# Fitting a minibinder to a tetratricopeptide repeat protein

The target is a tetratricopeptide repeat protein from Bacteroides stercoris, or possibly one domain of it: MKWFILSFIGVLLWSCQGKTSSGTDGDEQVSVPDTVLAYKYKESGKKKSANGNQHGAIDDYTKAICFNPNYDTAYHNRGVVKAAIGDYNGAISDYNKAIEIIRKYVFRRTWI

The starting design is a 67-residue minibinder: MEEREILKEIIYTLFKILIAKAEGNPEYARRVKREKERFERTVDSADVEYLERAARYLMRLLKGEGQ

Predicted structure:
Amino acid sequence: MKWFILSFIGVLLWSCQGKTSSGTDGDEQVSVPDTVLAYKYKESGKKKSANGNQHGAIDDYTKAICFNPNYDTAYHNRGVVKAAIGDYNGAISDYNKAIEIIRKYVFRRTWI
Amino acid sequence: MEEREILKEIIYTLFKILIAKAEGNPEYARRVKREKERFERTVDSADVEYLERAARYLMRLLKGEGQ
Repeated sequence: MKWFILSFIGVLLWSCQGKTSSGTDGDEQVSVPDTVLAYKYKESGKKKSANGNQHGAIDDYTKAICFNPNYDTAYHNRGVVKAAIGDYNGAISDYNKAIEIIRKYVFRRTWI
Repeated sequence: MEEREILKEIIYTLFKILIAKAEGNPEYARRVKREKERFERTVDSADVEYLERAARYLMRLLKGEGQ
């Protein structure tokens, strides 16, 4: 049972579903409080990365993404930190998402 | 705009990763470096669509090498 004790439920359960009750669903617009929180976490992640705390930066960018799932800058920044620590597959995944969001903005302008 | 700047930064990071992974193949490393230099000379005139295609191409190269 020592692996159960070492695998604290709280440590492994952090995900987008751990964000506060102000979360967004489906195709809904992101609320103004959520975008403010997303920006704050993105800026916090930047400061942590600049201070050498790369895992803390990734966690903060992940929180920013949870509050704003269309935050191309947060995906990009998380990808940069993942690349810096050698997680190239994680970086490429985050870059793909950032590019997908950018393509939506460009596509939306040309059709609307 | 912001989309162009994000795409440019992604492309530069992808080149850095490609060069790092190519250290065991000097001919490929030199080719990647020359492609990066060519990109640097043309990036300011490139539109968003070109930058997006360039980023996707580099990511495809990395997936083929990283797998």

The site is a helical face of the target, where Tyr88, Ile92, Tyr95, Ile99, Ile102 and Val106 offer nonpolar surface beside the polar His76, Asn96 and Arg103. The binder's first helix runs from Ile102 past His76 and Tyr95 to Tyr88, while its third helix reaches from Val106 and Arg103 to Ile92.

All structures and binding outcomes here are computed rather than measured. Each round edits the baseline, the best design so far, and is compared with it. Every edit is to the binder, and every residue named with a number above 67 is the target's.

## Round 1: Position 6

What happens if we change isoleucine 6 to leucine, in the first helix? The design ranks about the same. Ile6 rests against the target's His76 and Ile102, and leucine, which branches farther from the backbone, keeps these partners while also reaching Asp72 and Thr73. The wider reach brings no evident gain, so the baseline stays.

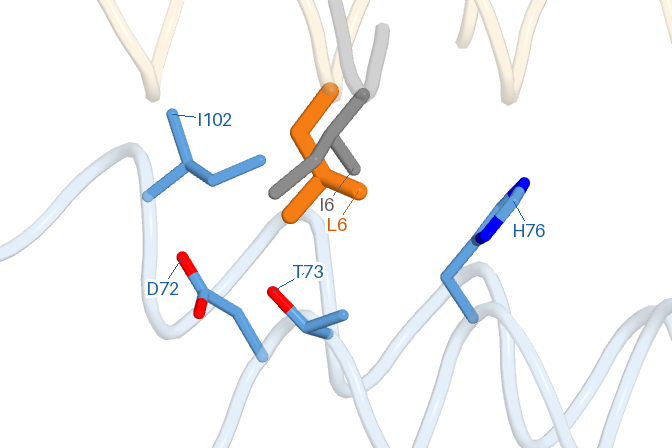
Isoleucine 6 to leucine near Asp72, Thr73, His76 and Ile102, with the old side chain gray, the new one orange and target residues blue. Only one of the repeated predictions is pictured each time, with dashes for its possible hydrogen bonds; some don't hold up in repeat predictions, and the text doesn't count them.

## Round 2: Positions 6, 7, 10 and 59

How about isoleucine 6 to leucine, leucine 7 to phenylalanine, isoleucine 10 to asparagine and methionine 59 to lysine? The calculation disfavors the set and finds no reliable binding arrangement. In the baseline, Leu7 meets the target's Ile102, Ile10 covers His76, Tyr95 and Ile99, and Met59 spans Ile92, Tyr95, Asn96 and Ile99. Burying an amide and a charge on this largely oily surface is probably costly, though neither edit is tested alone.

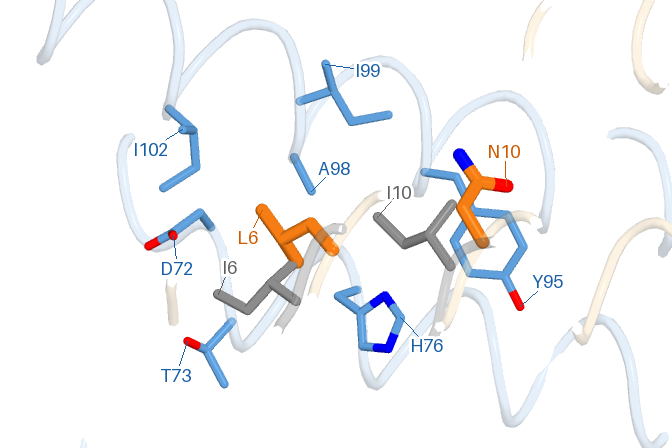
Isoleucine 6 to leucine and isoleucine 10 to asparagine, near the target's His76, Tyr95, Ile99 and Ile102.

## Round 3: Positions 52 and 62

What do glutamate 52 to aspartate and leucine 62 to histidine do in the third helix? Predicted binding is essentially unchanged. The shorter Asp52 keeps the salt bridge to the target's Arg103 but leaves Ile99, and His62 takes over leucine's contact with Ile92. The binder also shifts, separating Leu7 from Ile102, Ile10 from His76 and Leu14 from Tyr95. Neither edit is kept.

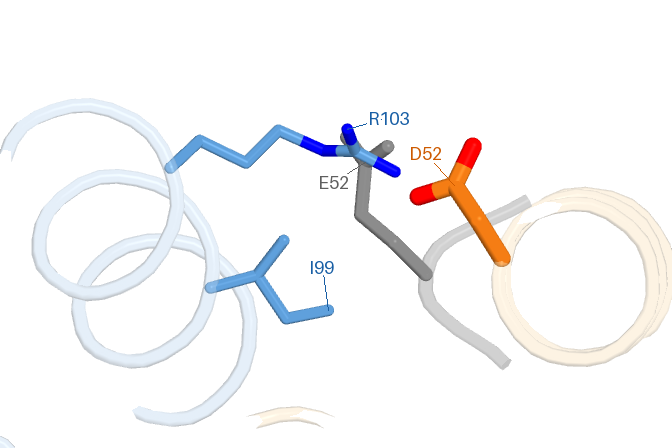
Glutamate 52 to aspartate beside the target's Ile99 and Arg103.

## Round 4: Positions 6 and 17

Where do isoleucine 6 to valine and isoleucine 17 to lysine take us? They are predicted to diminish binding sharply, leaving the binder's placement uncertain. Valine offers less bulk toward the target's His76 and Ile102, while lysine puts a charge where Ile17 nestles against Ala83 and Tyr88. The charge seems the likelier cause, but the two cannot be separated.

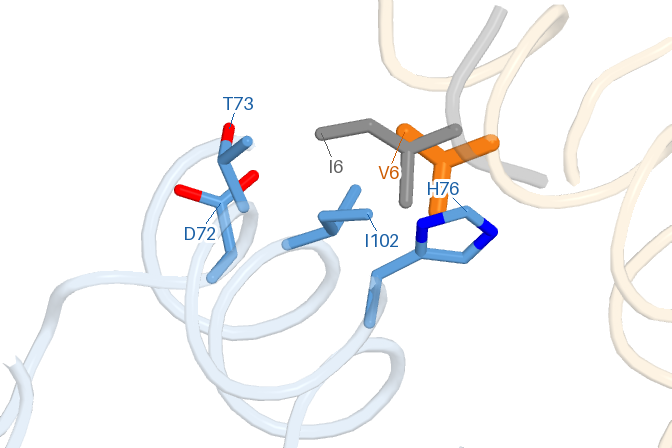
Isoleucine 6 to valine among the target's Asp72, Thr73, His76 and Ile102.

## Round 5: Positions 7 and 63

What comes of leucine 7 to methionine with lysine 63 to arginine? The calculation has no real preference, and the baseline stands. Flexible Met7 adds the target's Ile99 to leucine's contact with Ile102, and Arg63 reaches Ile92 where lysine has no steady partner. The binder's Glu3 also meets Tyr105. Extra contact evidently need not improve a prediction.

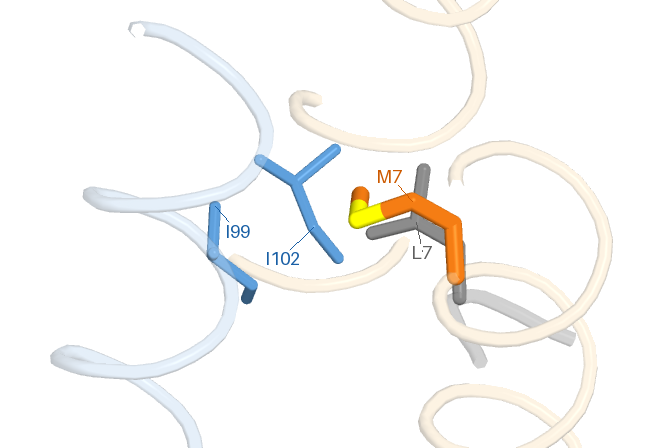
Leucine 7 to methionine next to the target's Ile99 and Ile102.

## Round 6: Position 13

What about threonine 13 to glycine, midway along the first helix? This edit is predicted to boost binding greatly. Thr13 presses on the target's Tyr95, whereas glycine only grazes it, and farther along the helix Ala20 now meets Tyr88. Glycine usually costs helix stability, but removing the branched side chain may let this helix settle more snugly on the target. The Gly13 design becomes the baseline.

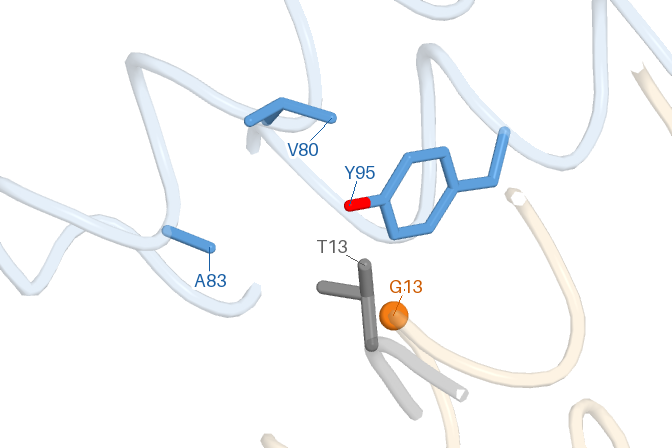
Threonine 13 to glycine facing the target's Val80, Ala83 and Tyr95.

## Round 7: Position 13

And glycine 13 to tyrosine? The variant ranks far worse. Where glycine hardly reaches the target's Tyr95, the new ring contacts His76, Val80 and Tyr95, and the binder's Glu9 regains a hydrogen bond to His76 seen in the starting design. Those contacts do not explain the loss. Taken with threonine, the result suggests that bulk here obstructs the helix's best fit, so glycine stays.

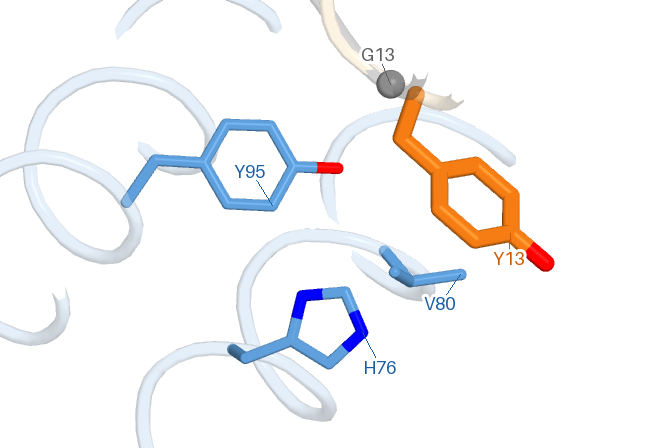
Glycine 13 to tyrosine with the target's His76, Val80 and Tyr95.

## Round 8: Position 55

How does alanine 55 to arginine fare in the third helix? It is computed to be highly unfavorable, and no dependable complex emerges. Alanine's methyl group sits against the target's Ile99. A long, positive side chain probably finds no room there, and may also be repelled by nearby Arg103. Alanine remains.

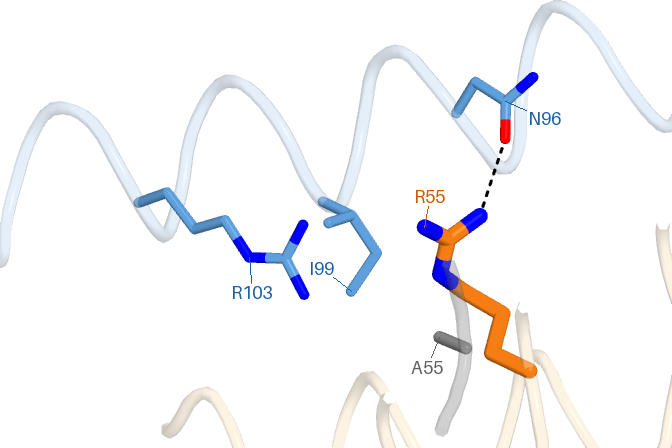
Alanine 55 to arginine near the target's Asn96, Ile99 and Arg103.

## Round 9: Positions 3 and 59

What follows from glutamate 3 to serine and methionine 59 to valine? The result is expected to be a stronger binder and becomes the baseline. Glu3 lies against the target's Ile102, while serine merely brushes Ile102 and Tyr105. Val59 keeps methionine's contact with Asn96 but gives up Ile92 and Ile99, and the binder's Arg56 now meets Ile99. Shorter side chains may ease the fit, though the credit belongs to the pair.

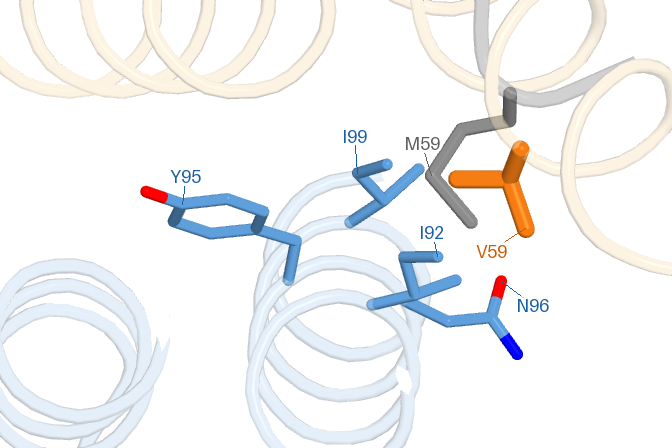
Methionine 59 to valine opposite the target's Ile92, Tyr95, Asn96 and Ile99.

## Round 10: Positions 7, 49, 52 and 62

Suppose we combine leucine 7 to arginine, glutamate 49 to isoleucine, glutamate 52 to isoleucine and leucine 62 to lysine? The calculation strongly disfavors this and cannot place the binder with confidence. Charges replace the leucines facing the target's Ile102 and Ile92, Glu49 no longer supplies its contact with Phe107, and the acid paired with Arg103 is gone. Charge against nonpolar surface is a plausible cause, but no edit is isolated.

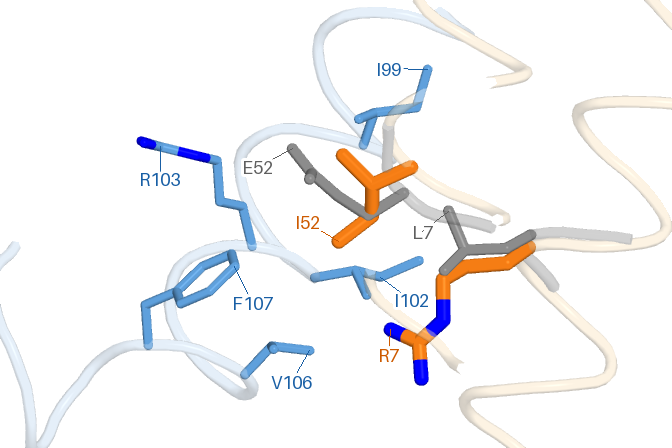
Glutamate 52 to isoleucine and leucine 7 to arginine, laid onto the baseline's pose near the target's Ile99, Ile102 and Arg103.

## Round 11: Positions 10, 21, 49 and 59

What of isoleucine 10 to leucine, lysine 21 to alanine, glutamate 49 to aspartate and valine 59 to glutamine? This set ranks much worse, with no trustworthy pose. It reshapes the side chain covering the target's His76, Tyr95 and Ile99, shortens those touching Tyr88 and Phe107, and puts a longer, polar one by Asn96. Individually modest changes may add up, but the cause is unresolved.

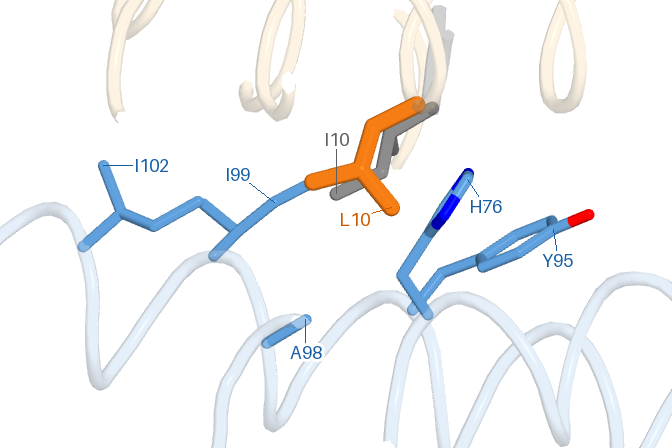
Isoleucine 10 to leucine amid the target's His76, Tyr95, Ala98, Ile99 and Ile102.

## Round 12: Positions 17 and 55

How do isoleucine 17 to tyrosine and alanine 55 to arginine behave together? We expect a far weaker binder, and its position is poorly defined. In the baseline, Ile17 fits among the target's Ala83, Tyr88, Ile92 and Tyr95, where a ring could be crowded. But Arg55, facing Ile99, is already highly unfavorable alone in round 8, so we learn little about tyrosine.

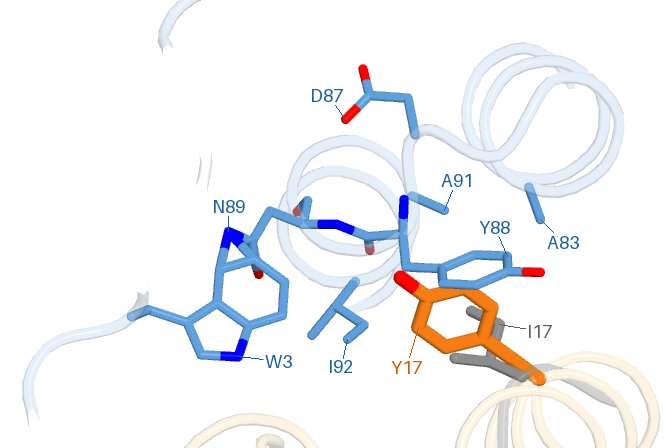
Isoleucine 17 to tyrosine, laid onto the baseline's pose near the target's Ala83, Tyr88 and Ile92.

## Round 13: Positions 9 and 52

What is the effect of glutamate 9 to histidine with glutamate 52 to aspartate? The pair is computed to be roughly neutral and is set aside. His9 leans on the target's His76 as glutamate does, Asp52 preserves the salt bridge to Arg103, and the binder's Arg56 also comes against Arg103. Either acid appears able to reach that flexible arginine.

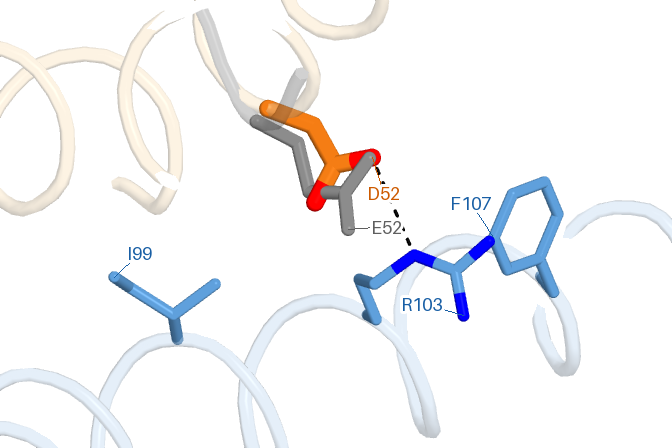
Glutamate 52 to aspartate near the target's Ile99, Arg103 and Phe107.

## Round 14: Position 67

Does glutamine 67 to phenylalanine, at the binder's tail, matter? The ranking hardly moves. Glutamine has no lasting partner, while the ring settles on the target's Tyr88, Asn89 and Ile92. Pinning down a loose end may cost about what the contact earns. Glutamine stays.

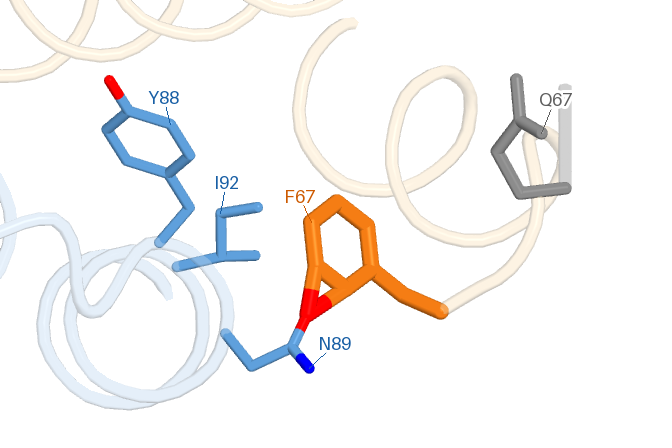
Glutamine 67 to phenylalanine by the target's Tyr88, Asn89 and Ile92, with the old binder laid onto the new pose.

## Round 15: Positions 3, 6, 13 and 21

What if we make serine 3 to isoleucine, isoleucine 6 to tyrosine, glycine 13 to tyrosine and lysine 21 to phenylalanine? These edits are predicted to diminish binding greatly. Ile3 only skims the target's Ile102, and Tyr6 trades His76 and Ile102 for Thr73. Tyr13 presses on Val80 and Tyr95, while Phe21 adds Ile92 to lysine's contact with Tyr88. Given round 7, Tyr13 alone could account for the drop.

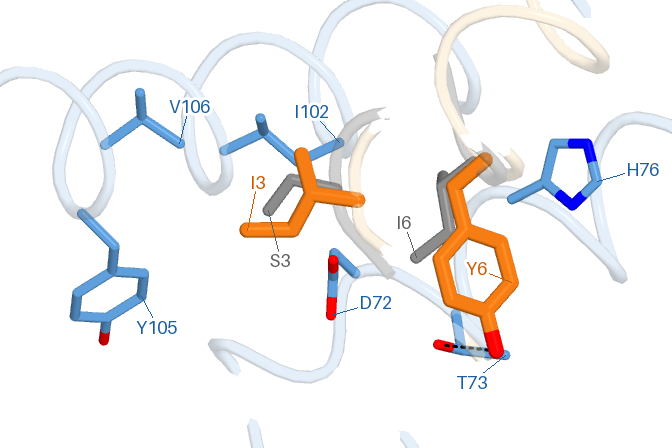
Isoleucine 6 to tyrosine and serine 3 to isoleucine, near the target's Thr73, His76, Ile102 and Tyr105.

## Round 16: Positions 52 and 62

What does the calculation make of glutamate 52 to leucine and leucine 62 to phenylalanine? It rates them level with the baseline, which stays. Leu52 gives up the salt bridge but lies along the target's Ile102, Arg103 and Val106, and Phe62 keeps the contact with Ile92. The binder's Arg56 gains a salt bridge to Glu100. The original charge pair seems replaceable, perhaps because these new interactions compensate.

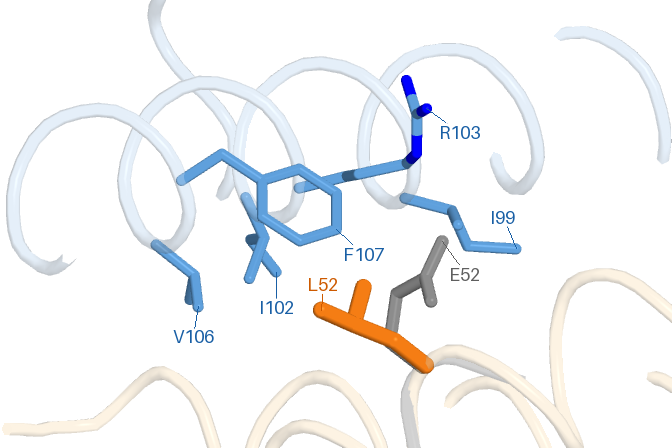
Glutamate 52 to leucine beside the target's Ile102, Arg103 and Val106.

## Round 17: Positions 6, 42, 55 and 62

How does the design respond to isoleucine 6 to leucine, threonine 42 to valine, alanine 55 to glycine and leucine 62 to alanine? The calculation favors it, and it becomes the baseline. Leu6 adds the target's Asp72 to His76 and Ile102, while position 42, in the second helix, has no steady target contact either way. Gly55 scarcely meets Ile99, alanine's partner, and Ala62 still touches Ile92. Leu6 is neutral alone in round 1, so a slimmer third helix may be helping, though no edit can claim the gain.

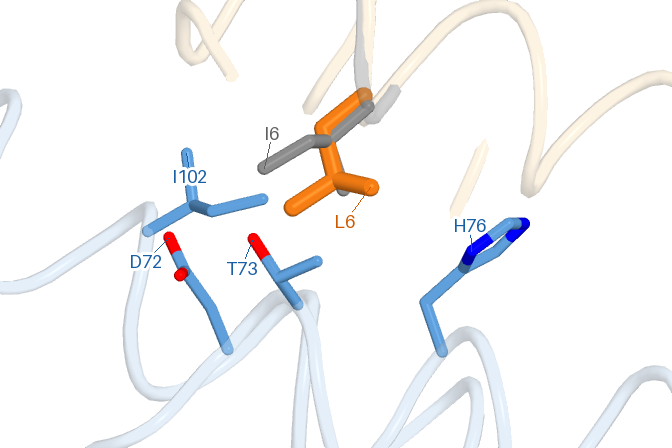
Isoleucine 6 to leucine with the target's Asp72, Thr73, His76 and Ile102.

## Round 18: Positions 10, 14, 17 and 49

What about isoleucine 10 to valine, leucine 14 to tyrosine, isoleucine 17 to methionine and glutamate 49 to tyrosine? The combination is computed to be very unfavorable, with no convincing docked arrangement. Ile10, Leu14 and Ile17 all bear on the target's Tyr95, whereas Glu49 has no regular partner in this baseline. The replacements at 10, 14 and 17 remain largely hydrophobic, which suggests that shape matters too.

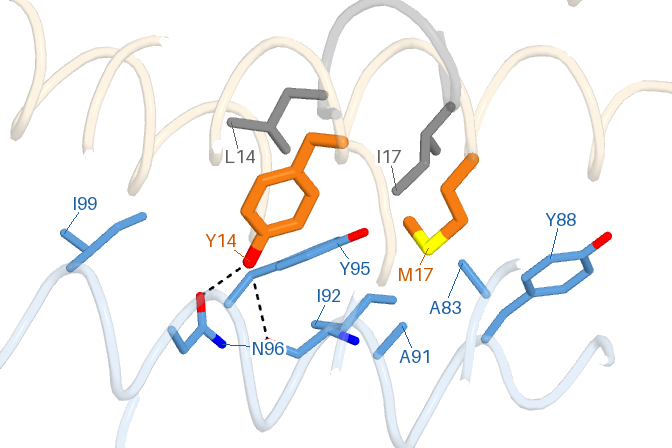
Isoleucine 17 to methionine and leucine 14 to tyrosine, near the target's Ala83, Tyr88, Ile92 and Tyr95.

## Round 19: Positions 21 and 48

Where do lysine 21 to glutamine and valine 48 to leucine leave us? The variant ranks alongside the baseline and is not adopted. Gln21 loses lysine's contact with the target's Tyr88 and only grazes Ile92, while Leu48 loosens valine's contact with Val106. These peripheral contacts appear to contribute little.

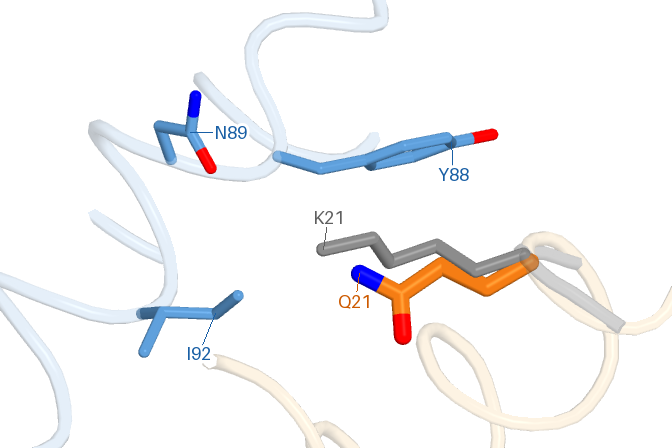
Lysine 21 to glutamine near the target's Tyr88, Asn89 and Ile92.

## What this target asks of a binder

The best design is the baseline from round 17: MESRELLKEIIYGLFKILIAKAEGNPEYARRVKREKERFERVVDSADVEYLERAGRYLVRLAKGEGQ

It carries Ser3, Leu6, Gly13, Val42, Gly55, Val59 and Ala62, ranks far better than the start, and has a confidently predicted interface.

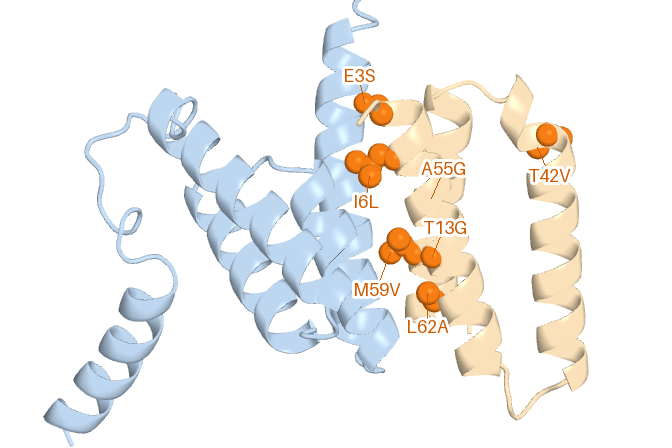
The whole final complex, with the target pale blue, the binder pale orange and side chains that differ from the start as orange spheres.

The predictions favor an aliphatic stripe on the binder's first helix: Leu6 and Leu7 against the target's Ile102, and Ile10, Leu14 and Ile17 around Tyr95. Isoleucine serves at 6 and methionine at 7. Every variant altering 10, 14 or 17 ranks worse, although always with other edits present.

They also favor small residues where the helices approach the target. The clearest case is glycine at binder position 13, opposite Tyr95. Glycine or alanine suits 55, opposite Ile99, while Ser3, Val59 and Ala62 have support only in combination. The margins are more forgiving, with glutamate, aspartate or leucine accommodated at 52 beside the target's Arg103.

The predictions argue against bulk at 13, arginine at 55 and, less directly, charges facing the target's nonpolar surface. On this face they favor a close fit over added contact.